The target is a DUF306 domain-containing protein from Nonlabens.

Target sequence: MKTFVSIFLVGFLLISLNSCDETRQVLNTGSRVELNGSYNVTQLNGTTVNNNQTINFNGLGKTVSGNAGCNTYNASFTIETYQLTIGDVALTRKSCPDMKAENDFLAALDKVTSYQKTDGTLNLLDANNNIVIKAAAAN

Starting binder: WRRRLARYLRENEELLETASPEQIAEGLRIWERRNPPENLEDGEIIEEMIRLARTDRRAFRRRVRWVIRRYA

Predicted starting complex, target first:
């Protein structure tokens, strides 16, 4: 009635943790593979735009970067079970006559919590599942 | 250090097969910043991988697999 039960319980827990962690890693890696690439922004909050705004996901480095309209931007991202979190955005310090397009893009980017990708179209969604950014894969 | 690199490469094998050379270079440099090499020889592994990714994709894949097999 002694120590053998405790040893088996600990061993079982360790095996279970490894299995759950491995499955989560596969799912998260799959999302990074799917996101990985370059995109040209075509819509912000449902409005068609042509501001030369770009989104480049690097799945290896877990970074997102591109042209926000005036400045270039860089941020980290994380994926957890199909949830996309974009970290603090670093910008260059260029000044342009019209900053509205950049400000609109960065505001939309700040709302992003998930994504969908279908046939080369990337949709970035907010917490209410509204598409805040639509972008086409850059070939 | 080399064991951590091997684990990173193994976890990202599919991305390493499909990513552009520029994405591989950026990714490896970001990993190196987060995991500073302990000596010059370790740092040269990263630079070699970046060079191969840009110039000889087949050799790059062989080097990645070799590192994984040797140290993972």
């Amino acid at each position: 009635m002694k120590t053998f039960v405790s040893i088996f319980l600990v061993g079982f827990l360790l095996i279970s943790l490894n299995s759950c962690d491995e499955t989560r890693q596969v799912l998260n890696t799959g999302s990074r593979v799917e996101l990985n690439g370059s995109y040209n922004v075509t819509q912000l909050n449902g409005t068609t735009v042509n501001n030369n705004q770009t989104i480049n996901f690097n799945g290896l480095g877990k970074t997102v970067s591109g042209n926000a309209g005036c400045n270039t931007y860089n941020a980290s991202f994380t994926i957890e079970t199909y949830q996309l979190t974009i970290g603090d955005v670093a910008l260059t310090r260029k000044s342009c006559p019209d900053m509205k397009a950049e400000n609109d893009f960065l505001a939309a980017l700040d709302k992003v919590t998930s994504y969908q990708k279908t046939d080369g179209t990337l949709n970035l969604l907010d917490a209410n599942n509204n598409i805040v950014i639509k972008a086409a894969a850059a070939n | 250090w080399r064991r951590r690199l091997a684990r990173y490469l193994r976890e990202n094998e599919e991305l390493l097969e499909t990513a552009s050379p520029e994405q591989i270079a950026e990714g490896l440099r970001i990993w190196e910043r987060r995991n500073p090499p302990e000596n010059l020889e370790d740092g040269e592994i990263i630079e070699e991988m970046i060079r191969l990714a840009r110039t000889d994709r087949r050799a790059f894949r062989r080097r990645v697999r070799w590192v994984i097999r040797r140290y993972a």

Every structure and every effect on binding described here was computed, not measured in an experiment.

In round 1, with N12D/E14R/I30S, predicted binding came out far weaker than for the starting binder, which remained the running best. Binder N12 had hydrogen-bonded to target R32 and rested against target L60, while binder E14 and I30 had touched target V33 and G61, respectively. The variant could not be placed reliably on the target. An arginine at binder position 14 may have been unwelcome near the positive charge of target R32, but no mutation could be blamed individually.

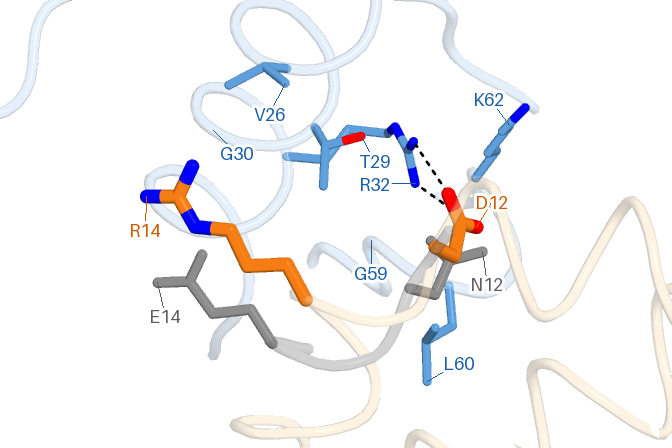
N12D/E14R near target T29, R32 and L60, with old side chains in gray, new ones in orange and target residues in blue. Each close-up shows one of several predicted models, with close polar atoms joined by dashes; the text counts only contacts that most of the models share.

Round 2 introduced Y8W/Q23N/I30V/Y71F, and the result was a predicted improvement in binding. Binder N23 kept the glutamine's hydrogen bonds to target N36 and the F57 backbone, as well as the bond from its own backbone to target N58. It added a hydrogen bond to target N56 and packing against N58, suggesting that the shorter amide fitted this polar patch more closely.

Binder W8 lay against target L60, whose backbone the tyrosine had hydrogen-bonded. Binder V30 still touched target G61, although binder R34 lost its bond to that residue's backbone, and position 71 stayed off the interface. All four mutations entered the running best, their separate contributions unknown.

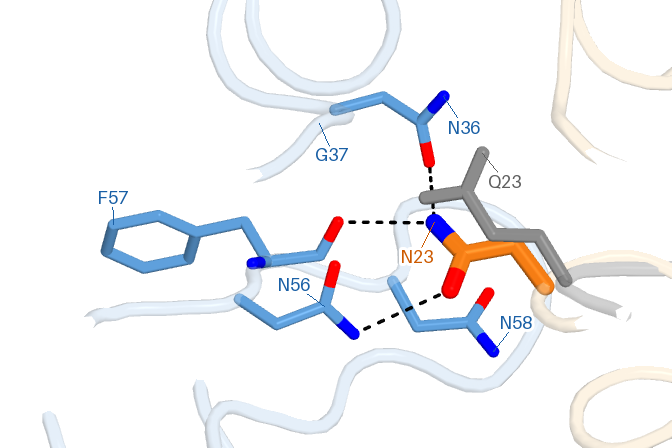
Q23N beside target N36, N56, F57 and N58.

The round 3 binder, bearing L15S/N23E/R54E/F71L, was predicted to engage the target far less tightly than the running best. Binder L15 had nestled among target R32, V33, N36, G59 and L60, and binder N23 had anchored the hydrogen-bond network; positions 54 and 71 had made no lasting contact. No dependable complex emerged. Serine probably left the leucine's space unfilled, while glutamate lacked the amide's ability to donate hydrogen bonds.

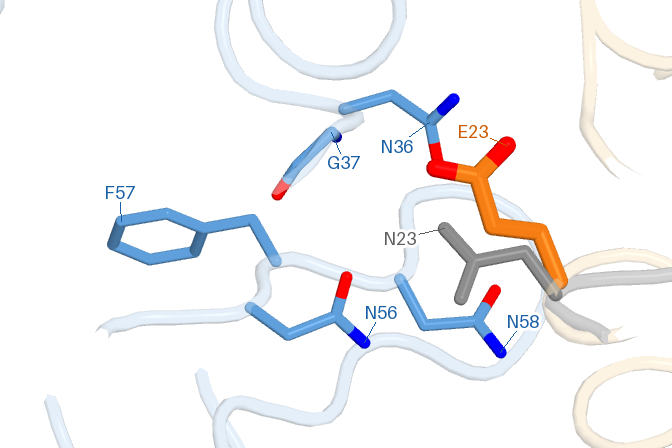
N23E overlaid on the earlier pose, with target N36, N56, F57 and N58.

In round 4, N12R/E14M/L16M/E26S in the binder sharply weakened computed binding. Binder N12, E14 and L16 had together covered target R32, V33 and L60, whereas binder E26 had only grazed target N58. The variant's placement was too uncertain to show new contacts. One plausible cause was the exchange of a hydrogen-bond partner of target R32 for an arginine that would repel it.

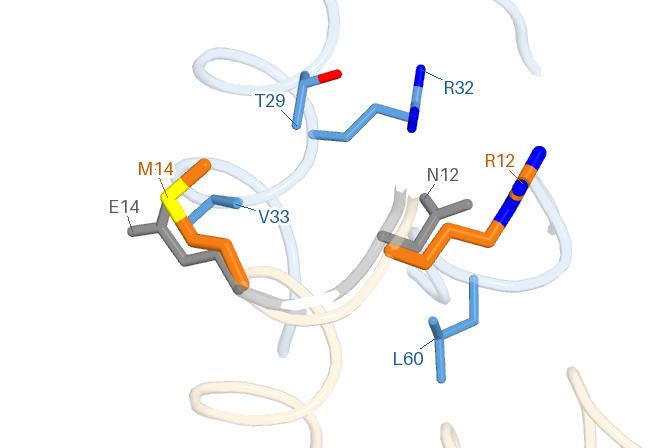
N12R/E14M near target T29, R32, V33 and L60.

With E14D/L15F in round 5, modelled binding came out much weaker than for the running best, and no trustworthy pose was found. Aspartate preserved the charge at binder position 14 but shortened the side chain that had leaned on target V33. Phenylalanine kept binder position 15 hydrophobic, yet its flat ring may have fitted poorly between target V33 and L60.

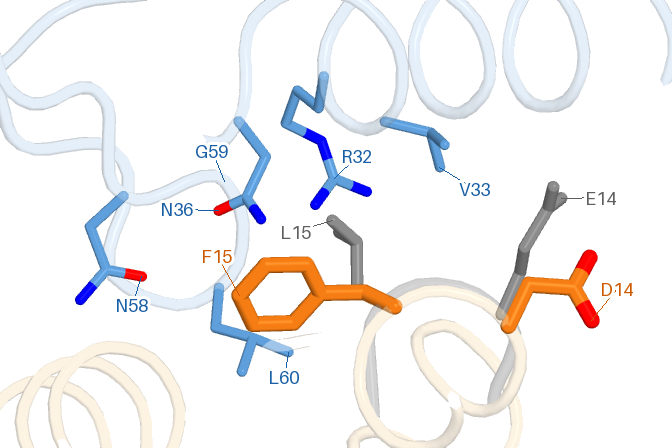
E14D/L15F overlaid on the earlier pose, with target R32, V33, N36 and L60.

Introducing A6V/W8Y/N23Q/V30I in round 6 brought a decline in predicted binding. Binder Y8 and R34 regained their hydrogen bonds to the target backbone at L60 and G61, respectively. However, the tryptophan's packing was gone, and binder Q23 lacked the asparagine's bond to target N56 and its packing against N58. Binder I30 still met target G61, and V6 made no steady contact. The restored bonds apparently did not repay those losses.

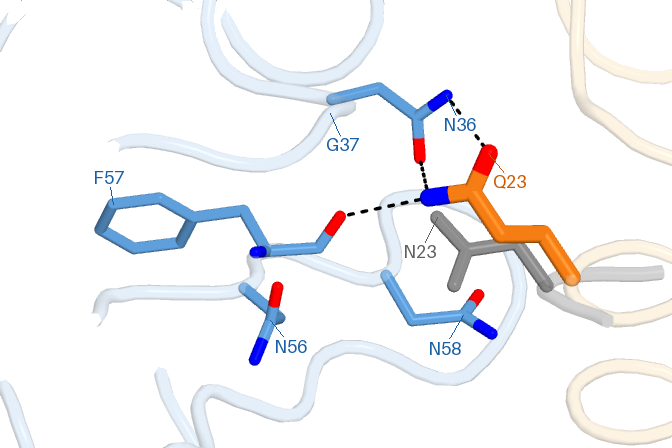
N23Q beside target N36, N56, F57 and N58.

In round 7, the binder bearing L15M/L16F was expected to hold the target far less tightly than the running best. Both binder leucines had pressed against target L60, with L15 also reaching the target helix at R32 and V33. Although both replacements were hydrophobic, no reliable pose remained, which suggested that side-chain shape mattered here as well as greasiness.

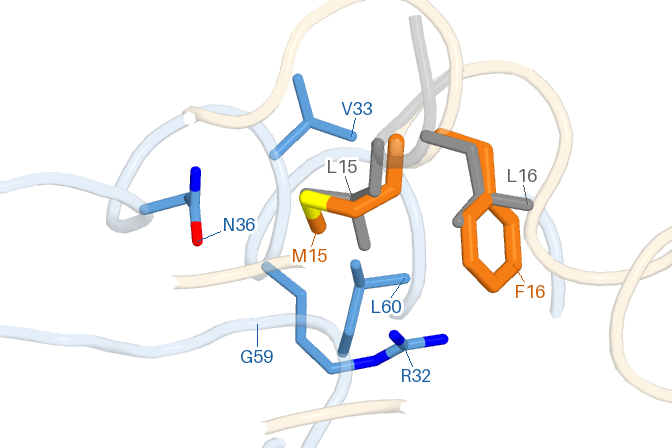
L15M/L16F near target R32, V33, G59 and L60.

The round 8 pair, T18V/A19S, strengthened predicted binding. Binder A19, in the loop after the first helix, had only brushed target N36 and L60; serine, with its added hydroxyl, hydrogen-bonded to N36. Binder V18 lightly touched target V33 and N36, where threonine had made no steady contact. The new hydrogen bond seemed the likelier source of the gain, though it was not tested alone. Both mutations joined the running best.

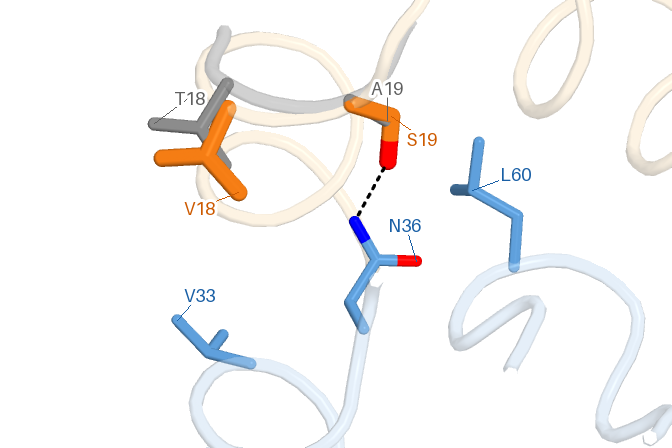
T18V/A19S beside target V33, N36 and L60.

With L16F/N23E/E26D/G27A in round 9, computed binding fell far below that of the running best. Binder E23 still lay against target N58 but had none of the asparagine's hydrogen bonds, and binder D26 lost touch with the target. Binder S19 and L15 also let go of target N36, and binder W8 left target L60. Binder F16 and A27 did pack against L60, and binder V18 gained packing with target V33 and a backbone bond to N36. These contacts seemed a poor substitute for the polar network.

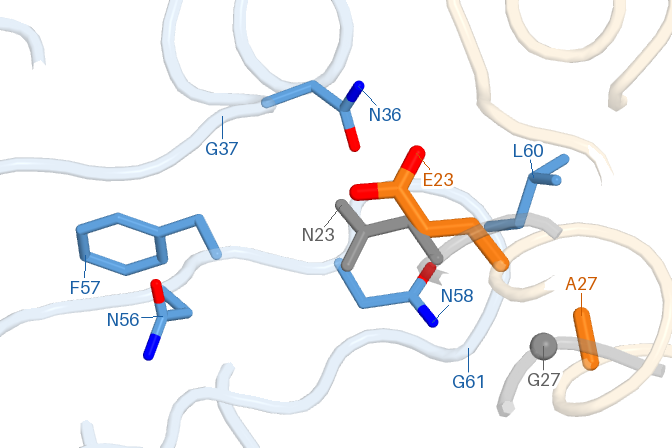
N23E/G27A near target N36, N56, N58 and L60.

Round 10 introduced N12W/N23Q and produced a steep decline in predicted binding, with no credible arrangement of the complex. Glutamine at binder position 23 had supported a defined pose before, so suspicion fell mainly on the tryptophan. Its bulk probably could not reproduce the way binder N12 bonded to target R32 while touching L60.

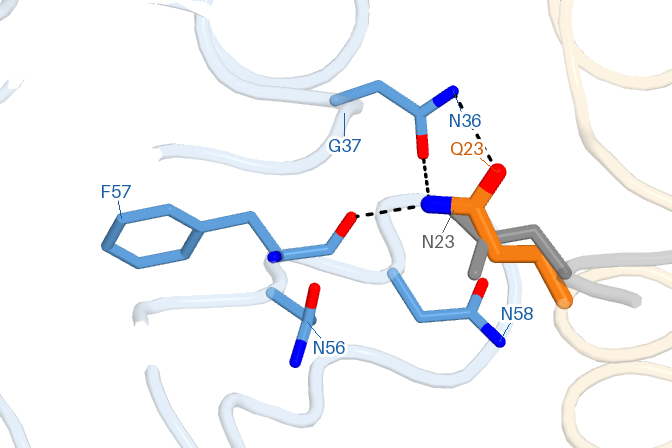
N23Q with target N36, G37, N56 and N58.

The binder bearing R34Q/L40R/M49L in round 11 was predicted to engage the target more tightly than the running best, and took its place. Binder position 34 lay in the second helix and positions 40 and 49 in the third. None made steady contact with the target before or after mutation, so the contacts did not explain the gain.

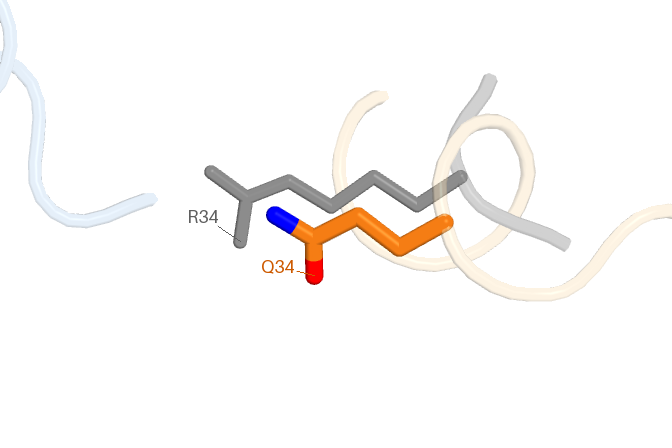
R34Q, with no target residue close enough to be drawn.

In round 12, E11K/E14D/L15F/L16V in the binder greatly weakened modelled binding and left its placement unresolved. Binder E11 had made no lasting contact, but E14, L15 and L16 had formed a continuous surface against target V33 and L60. The set included the pair from round 5, and shrinking the neighbouring leucine to valine alongside E11K did not rescue it.

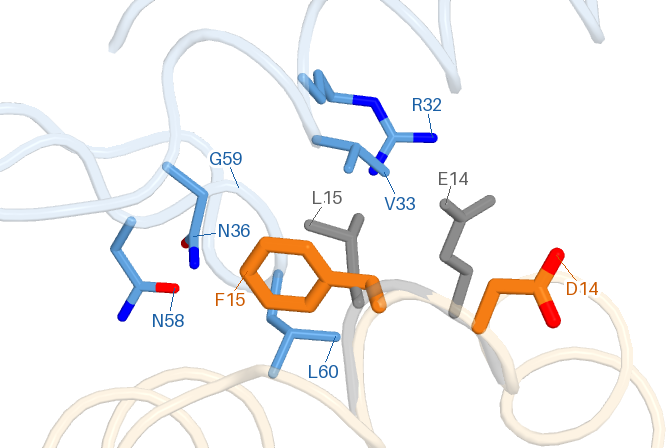
E14D/L15F superimposed on the earlier pose, near target R32, V33, G59 and L60.

With W8Y/N23Q/V30I in round 13, predicted binding came out weaker than for the running best. Binder Y8 again traded packing against target L60 for a bond to its backbone, and binder I30 stayed on target G61. Binder Q23 lacked the bond to target N56 and binder S19 lost its bond to target N36, although binder E26 gained one to target N58. This echoed round 6 without A6V, supporting W8, N23 and V30 as a group.

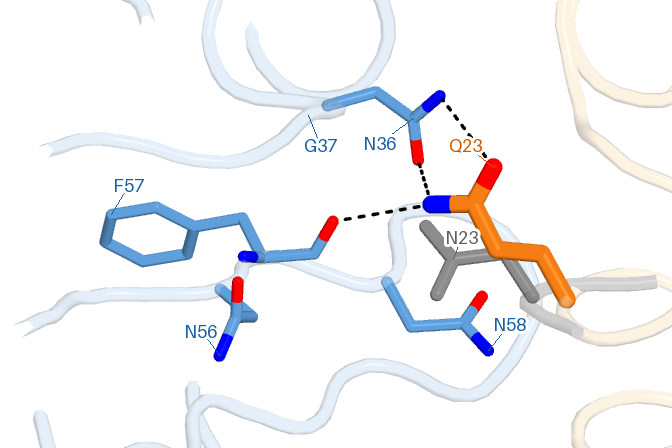
N23Q near target N36, N56, F57 and N58.

Introducing N12Y/E14M in round 14 gave a large drop in expected binding. The mutations replaced the binder's hydrogen-bond partner for target R32 and the acidic residue lying on target V33, and no convincing pose resulted. As in rounds 1 and 4, both positions changed together, so a need for the small amide could not be separated from a need for the glutamate.

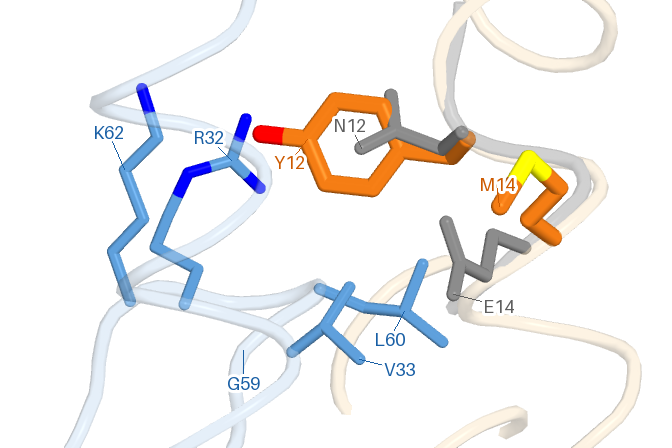
N12Y/E14M overlaid on the earlier pose, with target R32, V33 and L60.

The round 15 binder, bearing S19A/N23Q/W31F, was computed to engage the target much less tightly than the running best. Binder A19 lost the serine's hydrogen bond to target N36, and binder Q23 lost the bond to target N56. Binder E26 gained bonds to target N58 and T63, apparently without compensating. Position 31 made no steady target contact with either ring, so any effect there was presumably indirect.

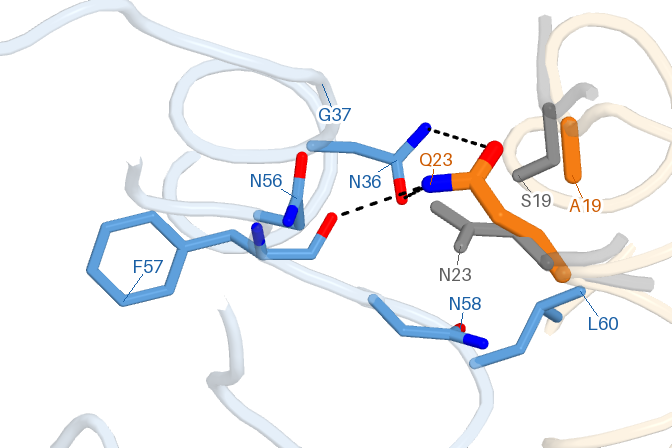
S19A/N23Q beside target N36, N56, N58 and L60.

In round 16, the combination E11Y/V18Y/I24A severely weakened predicted binding, and the binder shifted on the target. Binder I24 had packed against target L60, which alanine scarcely reached. Binder Y11 only skimmed target Q25, T29 and R32, while binder Y18 lost the valine's light contacts. Reduced hydrophobic cover for target L60 was a plausible cause, though either tyrosine could have contributed.

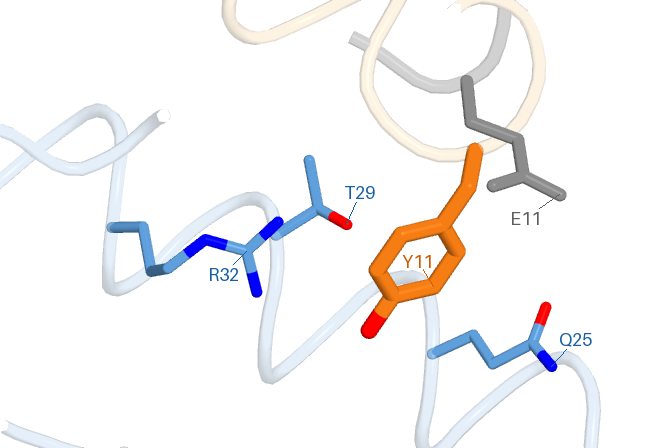
E11Y near target Q25, T29 and R32.

With L16K/N23S/I24M in round 17, modelled binding came out far weaker than for the running best, and the complex could not be assigned a firm geometry. Binder L16 and I24 had both flanked target L60, so lysine would have brought a charge to a hydrophobic contact. Serine at binder position 23 was probably too small to bridge target N36, N56 and F57.

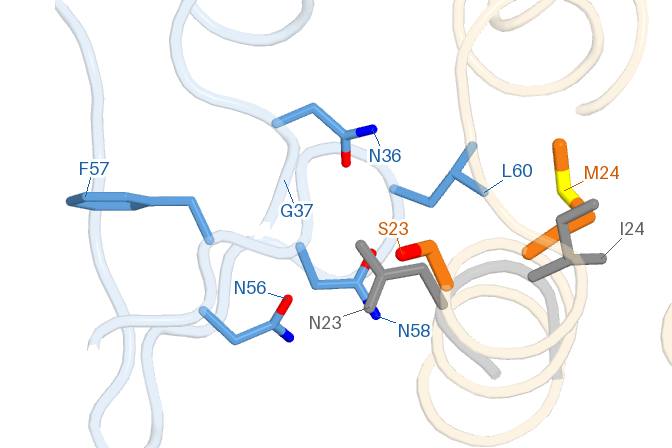
N23S/I24M overlaid on the earlier pose, with target N36, N56, F57 and L60.

Round 18 introduced S19R/N23D/I24V/E26F, and predicted binding declined steeply, with no pose secure enough to interpret. Binder S19 and N23 had shared target N36 as a partner, while binder I24 had met target L60 and binder E26 had grazed target N58. Aspartate resembles asparagine in shape but lacks its side-chain donor, and arginine is far larger than serine, so either could have disrupted the network.

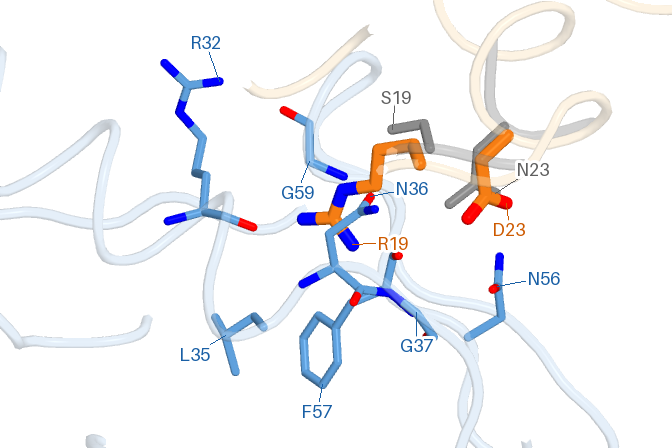
S19R/N23D overlaid on the earlier pose, with target R32, N36, N56 and F57.

In round 19, the binder bearing W8L/E11D/L15F/N23T was predicted to engage the target far less tightly than the running best. In a shifted pose, binder F15 reached target T29 but left N36, binder T23 only brushed N36, and binder S19 lost its bond there. Binder E14 slid from target V33 to V26 and T29. Target L60 kept contact with binder position 8 but exchanged binder I24 for L28, and binder D11 stayed clear. The new packing apparently could not replace the lost hydrogen bonds.

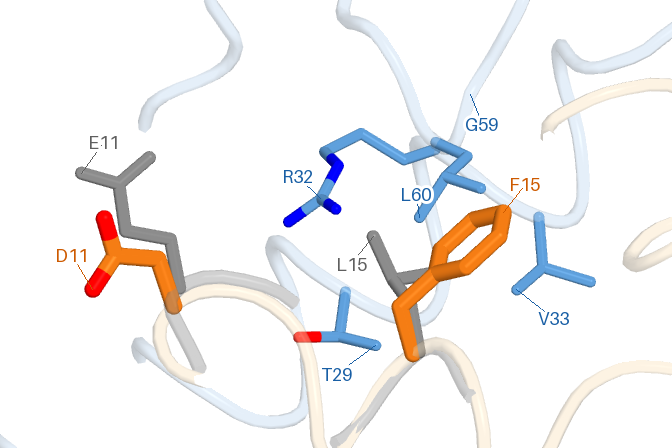
E11D/L15F with the old binder laid onto the new pose, near target T29, R32, V33 and L60.

The best design overall was that of round 11, carrying Y8W/T18V/A19S/Q23N/I30V/R34Q/L40R/M49L/Y71F. Its predicted binding was far stronger than the starting binder's, and its interface was modelled with confidence.

Final binder: WRRRLARWLRENEELLEVSSPENIAEGLRVWERQNPPENREDGEIIEELIRLARTDRRAFRRRVRWVIRRFA

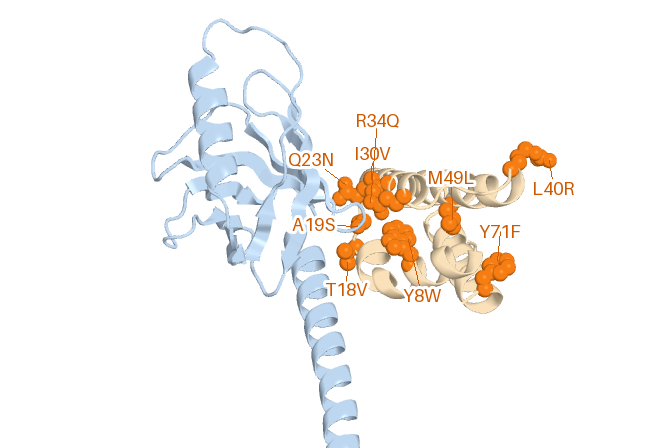
The whole final complex, with the target in pale blue, the binder in pale orange and side chains that differ from the start as orange spheres.

The predictions favored a binder that surrounded target L60 with hydrophobic side chains: tryptophan at 8, leucines at 15 and 16, and isoleucine at 24, with valine at 30 against neighbouring target G61. Binder L15 also reached the target helix, where a small amide at binder position 12 bonded to target R32 and a glutamate at 14 lay on target V33. Beside this patch, they favored short, neutral hydrogen-bonding side chains: serine at 19 for target N36, and asparagine at 23 for target N36, N56, F57 and N58. Binder Q34, R40 and L49 were favored as a set, for reasons the contacts did not reveal.

The predictions disfavored designs with charged or aromatic residues at binder position 12, replacements for E14, L15, L16 or I24, or a longer, acidic or hydroxyl-bearing side chain at 23. Every round changed several residues, so these preferences were inferred from combinations. Across them, contacts gained elsewhere did not make up in predicted binding for hydrogen bonds lost at target N36 and N56.